# Side-chain edits at the interface between a minibinder and a bacterial thioesterase

A lone tryptophan marks the site examined here, on a thioesterase from an Acidobacteriota bacterium. It lies in a loop, near helices that mix phenylalanine, leucine and isoleucine with positively charged arginine.

The target, possibly a single domain of the enzyme, had this sequence: MLLFFRVAFIILRNLFRRRKDMLDASVLRLRVWPTDMDLNFHLNDGRYVSLTGLGRLDLMSRTRLLRRAIKRGWYPVVGGIVIRYRREIKAFEKFTLHSRIAGWDEKWFYFEHRFETNGTVAALAYSRGVMRNREGAVPARDVLALIGYNEPSPALPEIVSKFL

The starting minibinder, 77 residues long, had this sequence: QPPDTYLPVLPVEVNGRTVWVYLKFSDDDDDDEEDELDAGLAFFYADGSGPVDDPDERAEVIAKAREKADEIVENNQ

Folding the sequences together gives this model.
């Protein structure tokens, strides 16, 4: 399925769902389709990166951030991703993508993405993102204020400090 | 007719008529929690007769669209 349609339906679904707290995890239930495969019939390595974008989108949409950001001319930019592949996800196999905000600093938001199949972790990724506008990067404090969140960041995992 | 900035996403059937559910991407002055659906969604009859204004029909569109959206996202069908 094309990423554009996945994006549109995630946004639509979240308009009908109860708002979630910013730190609540997103869970997307997915399957490896022919458009997601590599030539050896497993989930393409680069597709994992694309799927983390759906996780971030689900989080932004659930918290009202997405609509409010669009209204202000803000757009999200990914500043990096680190991913560790532990096992392949086979053709047509179901898996879950668990995404959560792991924390933030003055500029960046950091996300954890966990790909699970059959009760085991198939891949683990961390990504960082920032909202930008015409003038540059939007400070994390302004993003948090937009959704009414005023608690300090959780402690960031060591892998984030070392590689992002 | 819906503005060009509205994205048609999902058809539903209401009283024998097809209604298209649209996502709004244009700016909106109303951020109130009670108007979240109106801020993010628009409903237009497929036959071109205009927006769905009747409260009972709007409620039916919302109920059907919610069910379909949940199925599509979770089942990726």
């Amino acid at each position: 399925m094309l990423l554009f349609f996945r994006v549109a339906f995630i946004i639509l679904r979240n308009l009908f769902r109860r708002r979630k707290d910013m730190l609540d995890a997103s869970v997307l239930r997915l399957r490896v389709w022919p458009t997601d495969m590599d030539l050896n019939f497993h989930l393409n390595d680069g597709r994992y990166v694309s799927l983390t974008g759906l996780g971030r989108l689900d989080l932004m949409s659930r918290t009202r951030l997405l609509r409010r950001a669009i209204k202000r001319g803000w757009y999200p930019v990914v500043g990096g991703i680190v991913i560790r592949y532990r096992r392949e996800i086979k053709a047509f196999e179901k898996f879950t993508l668990h995404s959560r905000i792991a924390g933030w600093d003055e500029k960046w938001f950091y996300f954890e993405h966990r790909f699970e199949t059959n009760g085991t972790v198939a891949a683990l990724a961390y990504s960082r993102g920032v909202m930008r506008n015409r003038e540059g990067a939007v400070p994390a404090r302004d993003v948090l204020a937009l959704i009414g969140y005023n608690e300090p960041s959780p402690a960031l995992p060591e892998i984030v400090s070392k590689f992002l | 007719q819906p503005p060009d900035t509205y994205l048609p996403v999902l058809p539903v059937e209401v009283n024998g008529r097809t209604v298209w559910v649209y996502l709004k991407f244009s700016d909106d002055d109303d951020d109130d929690e009670e108007d979240e659906l109106d801020a993010g969604l628009a409903f237009f009859y497929a036959d071109g007769s205009g927006p769905v204004d009747d409260p009972d029909e709007r409620a039916e569109v919302i109920a059907k669209a919610r069910e379909k959206a949940d199925e599509i996202v979770e089942n990726n069908q």

At each step, a script edited the best design so far, called the current lead, and the variant was compared with it. Every structure and every effect on binding came from computation, and none was measured.

## 1. Asp30 and Arg66

Glutamate in place of Asp30 and asparagine in place of Arg66, when introduced into the starting design, shifted predicted binding unfavorably. The first edit lengthened an acidic side chain in a binder loop, and the second removed a positive charge from helix 2. Neither design could be placed reliably on the target, so contacts could not explain the difference. The starting design remained the current lead.

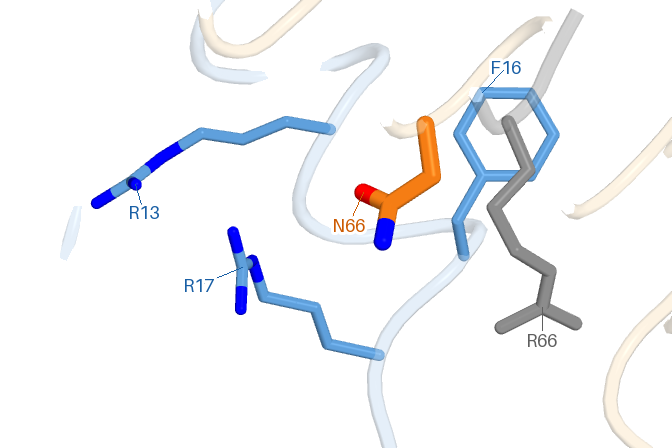
Asparagine (orange) in place of the binder's Arg66 (gray), with target residues Arg13, Phe16 and Arg17 in blue. Throughout, dashed lines are the polar contacts of just the one model drawn; some don't hold up in repeat predictions, and the text doesn't count them.

## 2. Asp28 and Arg66

The computed effect of tryptophan in place of Asp28, together with leucine in place of Arg66, was negative. Both edits exchanged charge for hydrophobic surface, one in a loop and one in helix 2. Such surface generally helps only where it finds a complementary patch, and this variant still had no well-defined position on the target. Both edits were dropped.

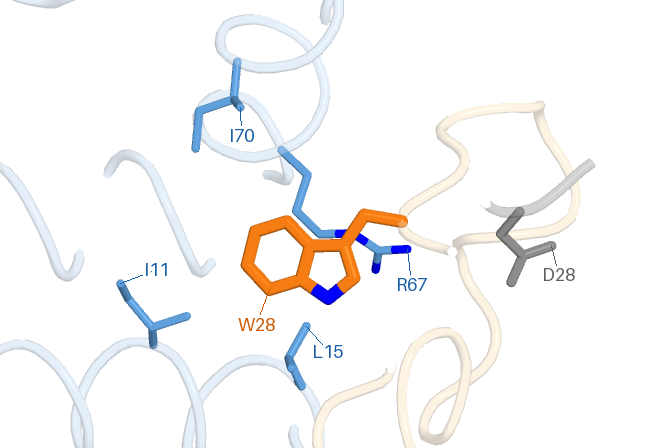
Tryptophan in place of Asp28, with the old binder overlaid on the new pose beside target residues Ile11, Leu15, Arg67 and Ile70.

## 3. Arg66 and Asn76

The variant with lysine in place of Arg66 and glycine in place of Asn76 reduced predicted binding relative to the current lead. Lysine preserved the charge on helix 2, while glycine removed a side chain near the binder's C-terminus. The binding mode stayed uncertain, and the loss could not be assigned to either edit.

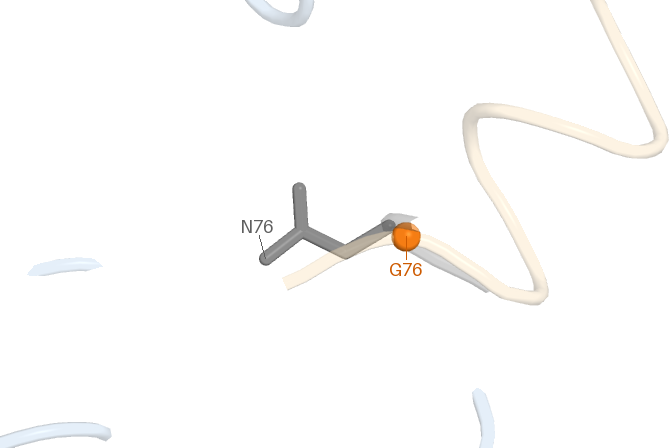
Glycine in place of Asn76, with the old binder overlaid on the new pose and no target residue near enough to draw.

## 4. Lys68

Leucine in place of Lys68 registered as favorable for predicted binding. The new side chain, in helix 2, made no consistent contact with the target, so direct packing did not explain the gain. Leucine suits helices and carries no charge, and it may have steadied the binder or eased its approach to an arginine-rich surface. This variant became the current lead.

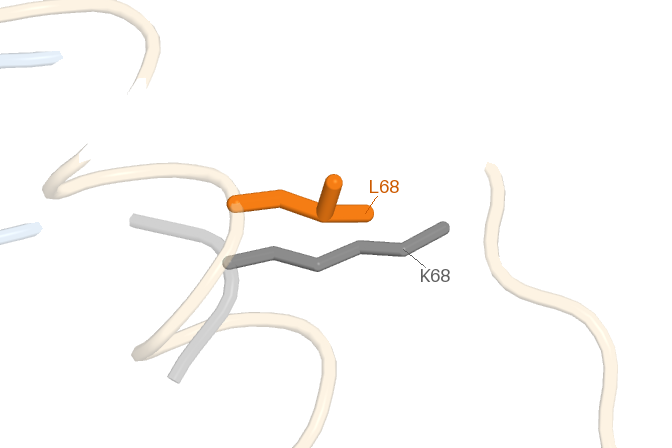
Leucine in place of Lys68, with no target residue close enough to be shown.

## 5. Arg66

Introduced alone, leucine in place of Arg66 was a large setback for modelled binding. In the current lead, Arg66 rested against the target's Phe16, whereas the variant had no dependable binding mode. Arginine can lay its long chain and flat, charged tip along an aromatic ring, an arrangement that leucine probably could not reproduce. Arg66 was retained.

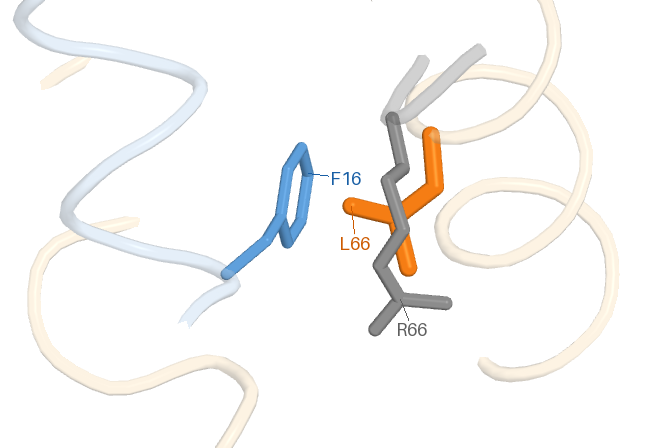
Leucine in place of Arg66, beside the target's Phe16.

## 6. Gln77

Methionine in place of Gln77 shifted predicted binding strongly in the binder's favor. The C-terminal glutamine had lain against the target's Leu30 and made backbone hydrogen bonds with its Arg31 and Trp33. Methionine kept the Leu30 contact and the bond to Trp33, exchanged the Arg31 bond for one to target Arg6, and also packed against Arg6 and Ile10.

Its flexible, nonpolar side chain plausibly suited this largely hydrophobic patch better than an amide did. The gain came despite the loss of a salt bridge between binder Glu36 and target Arg67, and Met77 joined Leu68 in the current lead.

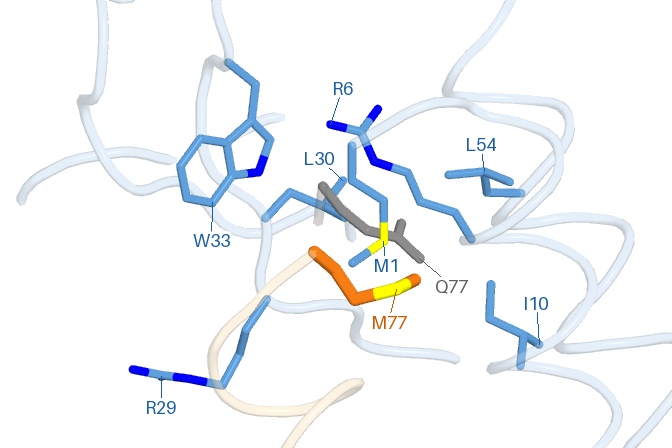
Methionine in place of Gln77, among target residues including Arg6, Ile10, Leu30 and Trp33.

## 7. Gly40 and Arg66

The effect of tryptophan in place of Gly40 and valine in place of Arg66 on predicted binding was strongly negative. Gly40, in helix 1, had only grazed the target's Leu15, whereas tryptophan pressed against target Ile11, Leu15, Leu66 and Arg67. Valine still met the target's Phe16. Elsewhere, binder Val9 and Leu23 lost target Leu12, and binder Ile62 lost Phe16.

The bulky ring may have disturbed the fit, but removing Arg66 had already proved costly on its own, so the causes could not be separated. Neither edit was kept.

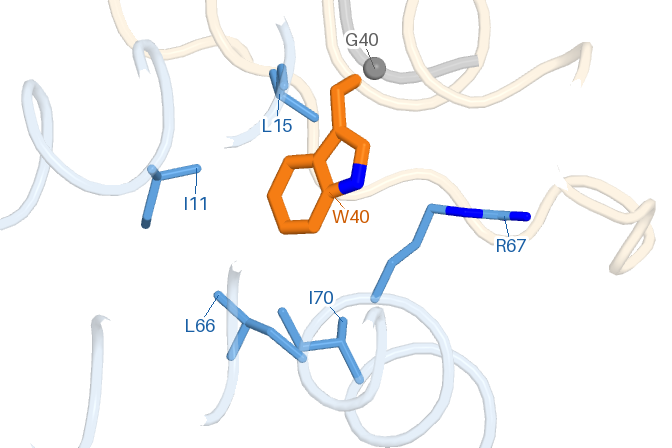
Tryptophan in place of Gly40, with target residues Ile11, Leu15, Leu66, Arg67 and Ile70.

## 8. Asp30

Proline in place of Asp30 did essentially nothing to computed binding. The aspartate had made no lasting contact with the target, and proline merely brushed the target's Arg67. This loop position appeared too peripheral for its charge or flexibility to matter much, and the current lead kept Asp30.

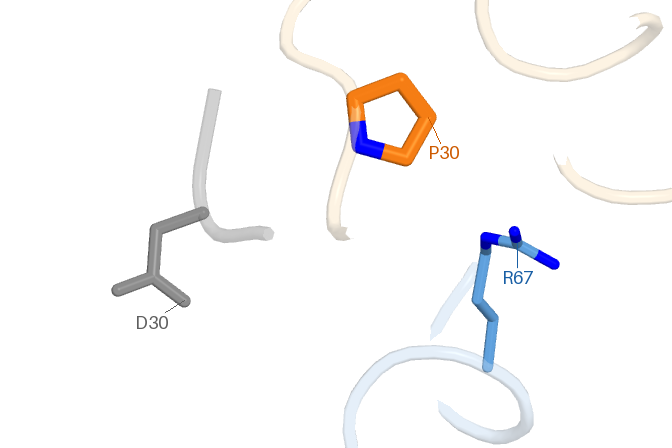
Proline in place of Asp30 near target Arg67, with the old binder superposed on the new pose.

## 9. Ala65 and Val73

Phenylalanine in place of Ala65, paired with leucine in place of Val73, came out as highly unfavorable for predicted binding. Both positions lay on helix 2, where Ala65 had met the target's Phe16 and Val73 its Phe9 and Arg13. With both enlarged, the binder could no longer be positioned with confidence. This closely packed face probably lacked room for at least one of the larger side chains, and the pair was discarded.

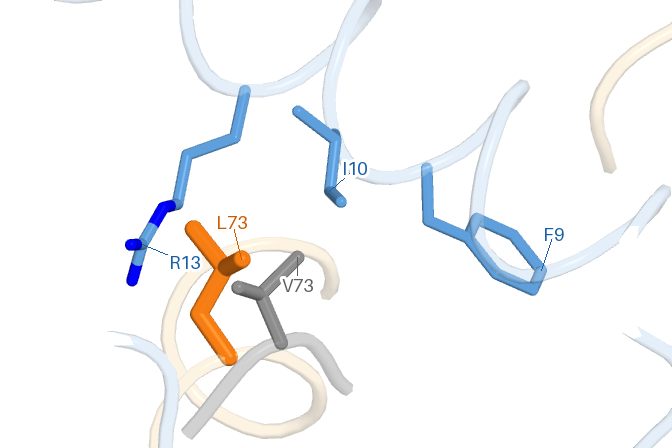
Leucine in place of Val73, with the variant overlaid on the earlier pose beside target Phe9, Ile10 and Arg13.

## 10. Glu34 and Leu41

Introduced together, tyrosine in place of Glu34 and glutamine in place of Leu41 were a major setback for modelled binding. Leu41, on strand 3, had nestled among the target's Leu12, Leu15 and Phe16. Glutamine kept the packing with Phe16 and hydrogen-bonded to the backbone of Leu15. In the loop, Glu34 had lacked a steady partner, and tyrosine only skimmed target Arg64.

The binder shifted, gaining contacts with target Phe16 and Arg18 while its Leu7 and Val9 lost packing against target Phe4, Phe9 and Leu12. A polar amide in a hydrophobic cluster was the likelier cause, although it was not tested alone. The current lead stood.

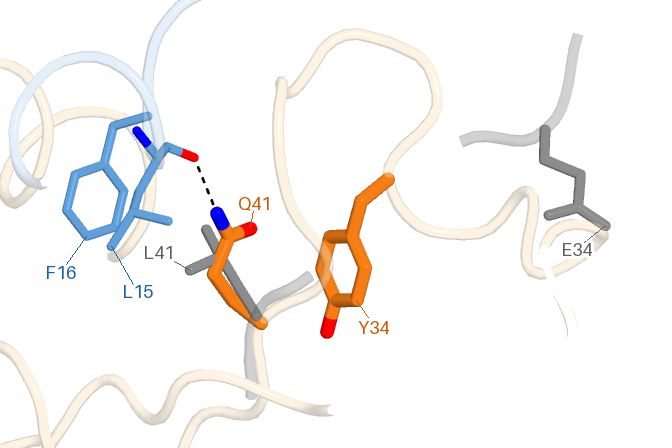
Glutamine in place of Leu41 and tyrosine in place of Glu34, with target Leu15 and Phe16 and the old binder overlaid on the new pose.

## 11. Val21

Glutamate in place of Val21 shifted predicted binding sharply for the worse. The valine, on strand 2, had made only glancing contact with target Leu12, while glutamate lay against target Phe16 in an altered pose. Binder Leu23 gained target Leu15, and binder Asn76 gained target Met1 and Phe9, but Leu7 and Val9 lost the same packing as in step 10.

A charge was probably hard to accommodate beside this nonpolar surface, even at a position that had contributed little direct contact. Val21 stayed.

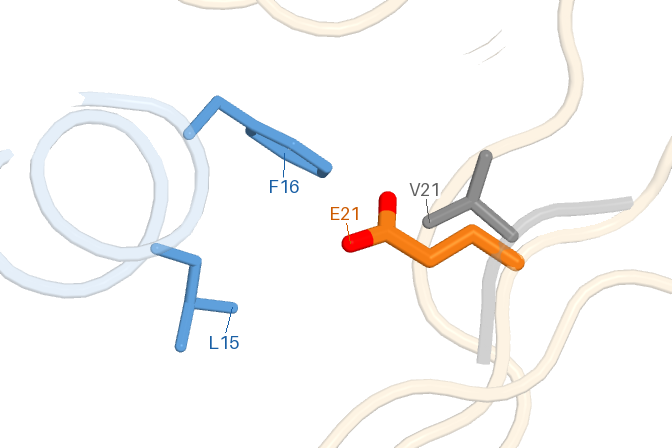
Glutamate in place of Val21, with the old binder superposed on the new pose near target Leu15 and Phe16.

## 12. Asp28

The predicted effect of glutamine in place of Asp28 was neutral. Both side chains scarcely reached the target's Lys71, which suggested that the acidic charge at this loop position contributed little. A new contact between binder Leu10 and target Phe9 brought no evident benefit, and the edit was not carried forward.

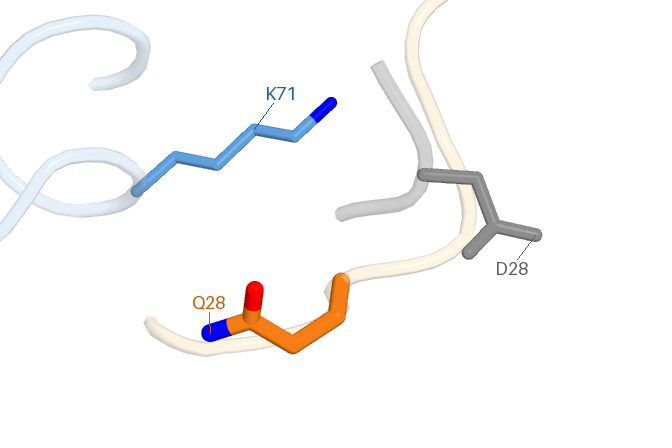
Glutamine in place of Asp28, beside the target's Lys71.

## 13. Leu10 and Glu74

The variant with threonine in place of Leu10 and aspartate in place of Glu74 improved computed binding relative to the current lead. On strand 1, leucine had packed against target Leu12, whereas threonine met target Phe9. On helix 2, glutamate had formed salt bridges with target Arg13 and Arg29, and the shorter aspartate kept only Arg13.

Binder Leu68 now reached Phe9, and binder Asp70 paired with Arg13, while Val9 and Leu23 lost target Leu12 and Ile62 lost target Phe16. Closer engagement of Phe9 and Arg13 may have outweighed those losses, although neither edit could be credited separately. Both entered the current lead.

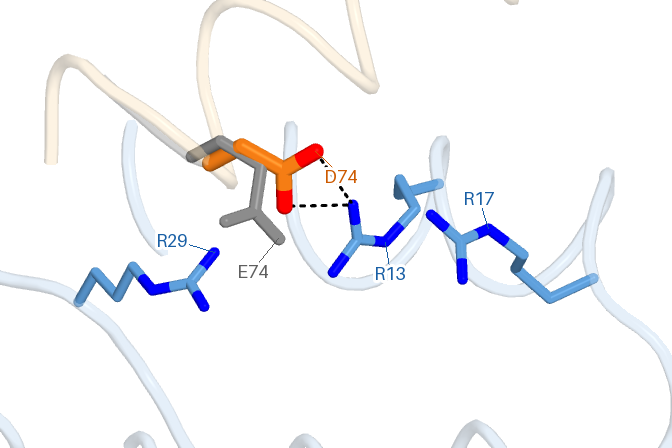
Aspartate in place of Glu74, with target residues Arg13, Arg17 and Arg29.

## 14. Leu23 and Asn76

Aspartate in place of Leu23, with serine in place of Asn76, registered as strongly unfavorable for predicted binding. Leu23, on strand 2, had covered the target's Ala8 and Ile11, while Asn76 had lightly touched its Met1 and Trp33. The variant had no reliable placement and was rejected. The cost of burying a carboxylate against nonpolar residues offered the simplest explanation, though serine may also have contributed.

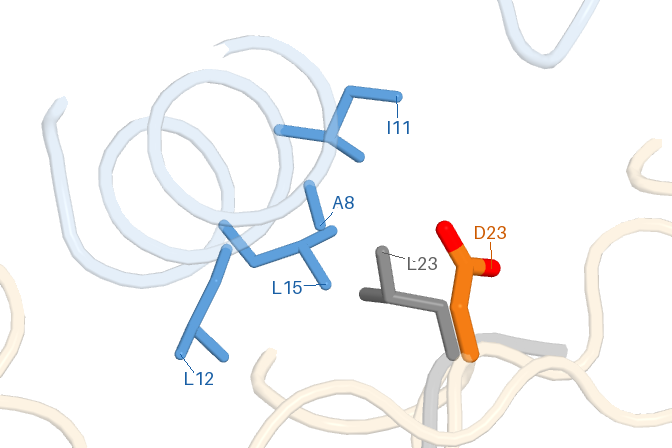
Aspartate in place of Leu23, with the variant overlaid on the earlier pose beside target Ala8, Ile11, Leu12 and Leu15.

## 15. Val9

Introduced into the current lead, isoleucine in place of Val9 was a setback for modelled binding. Both residues packed from strand 1 against the target's Ala8 and Phe9, and binder Ile62 regained target Phe16. The contacts therefore did not explain the decline, though the larger side chain may have fitted less comfortably. Valine was retained.

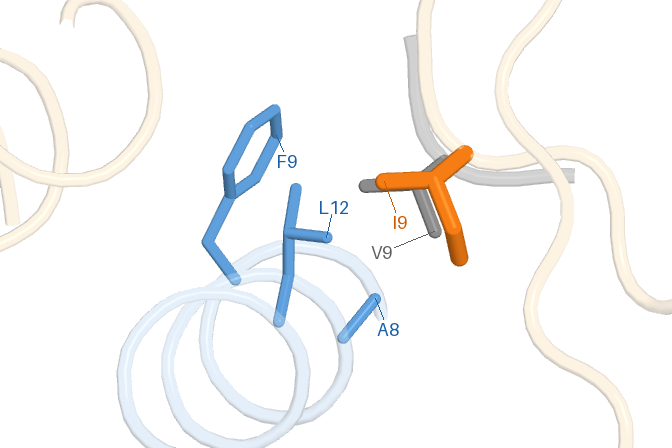
Isoleucine in place of Val9, with the target's Ala8, Phe9 and Leu12.

## 16. Asp27

Glutamate in place of Asp27 left predicted binding where it was. Either acid, projecting from the loop, made only marginal contact with target Lys71. Binder Leu23 recovered target Leu12, and binder Asp74 formed a salt bridge with target Arg29, but these additions yielded no net gain and the edit was not adopted.

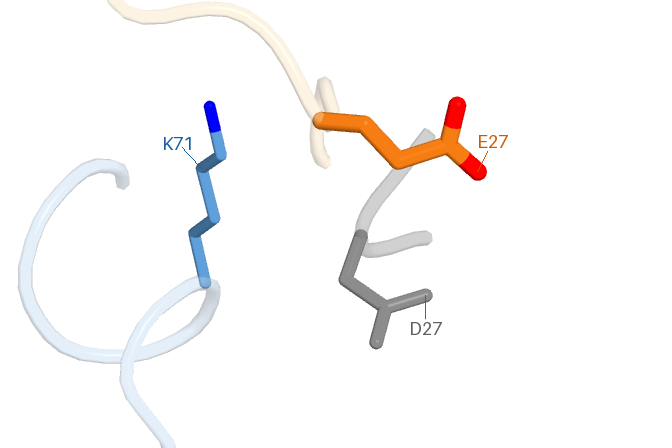
Glutamate in place of Asp27, beside the target's Lys71.

## What the predictions favored

The best design overall came from step 13, and its predicted binding was far better than that of the start. It carried threonine in place of Leu10, leucine in place of Lys68, aspartate in place of Glu74 and methionine in place of Gln77, and its interface was modelled with confidence.

Its sequence was: QPPDTYLPVTPVEVNGRTVWVYLKFSDDDDDDEEDELDAGLAFFYADGSGPVDDPDERAEVIAKARELADEIVDNNM

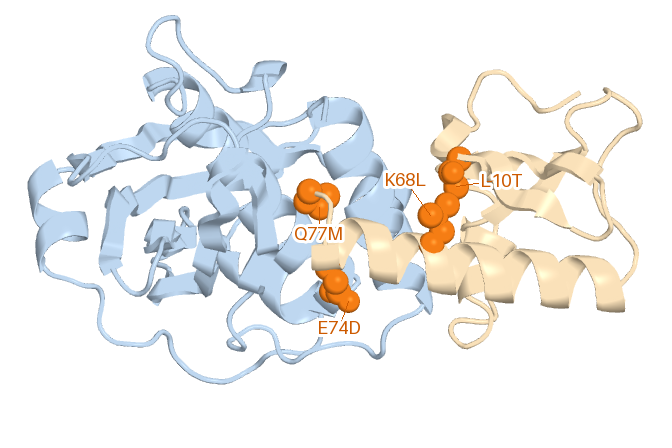
The final complex, with the target in pale blue, the binder in pale orange and the side chains that differ from the start as orange spheres.

The predictions favored a closely fitted hydrophobic surface along the target's N-terminal helix. Binder Leu7, Val9, Thr10 and Leu23 covered target Phe4, Ala8, Phe9 and Ile11, while Leu37 and Leu41 lay against target Leu15 and Phe16. Helix 2 presented the small Ala65 and Ala69 and the long Arg66 to Phe16, and the aliphatic Leu68, Ile72 and Val73 to Phe9.

Around this core, binder acids met target arginines: Asp70 and Asp74 paired with Arg13, Asp70 also with Arg17, and Glu36 with Arg64. The largest gain came from a flexible, nonpolar methionine at position 77, packed against target Arg6, Ile10 and Leu30 with its backbone bonded to Arg6 and Trp33.

Single edits at binder loop positions 27, 28 and 30 made little difference. The predictions disfavored replacing Arg66, placing an acid at position 21 and enlarging Val9. On the less certain evidence of paired edits, they also favored keeping positions 23 and 41 nonpolar and avoiding extra bulk at positions 40, 65 and 73.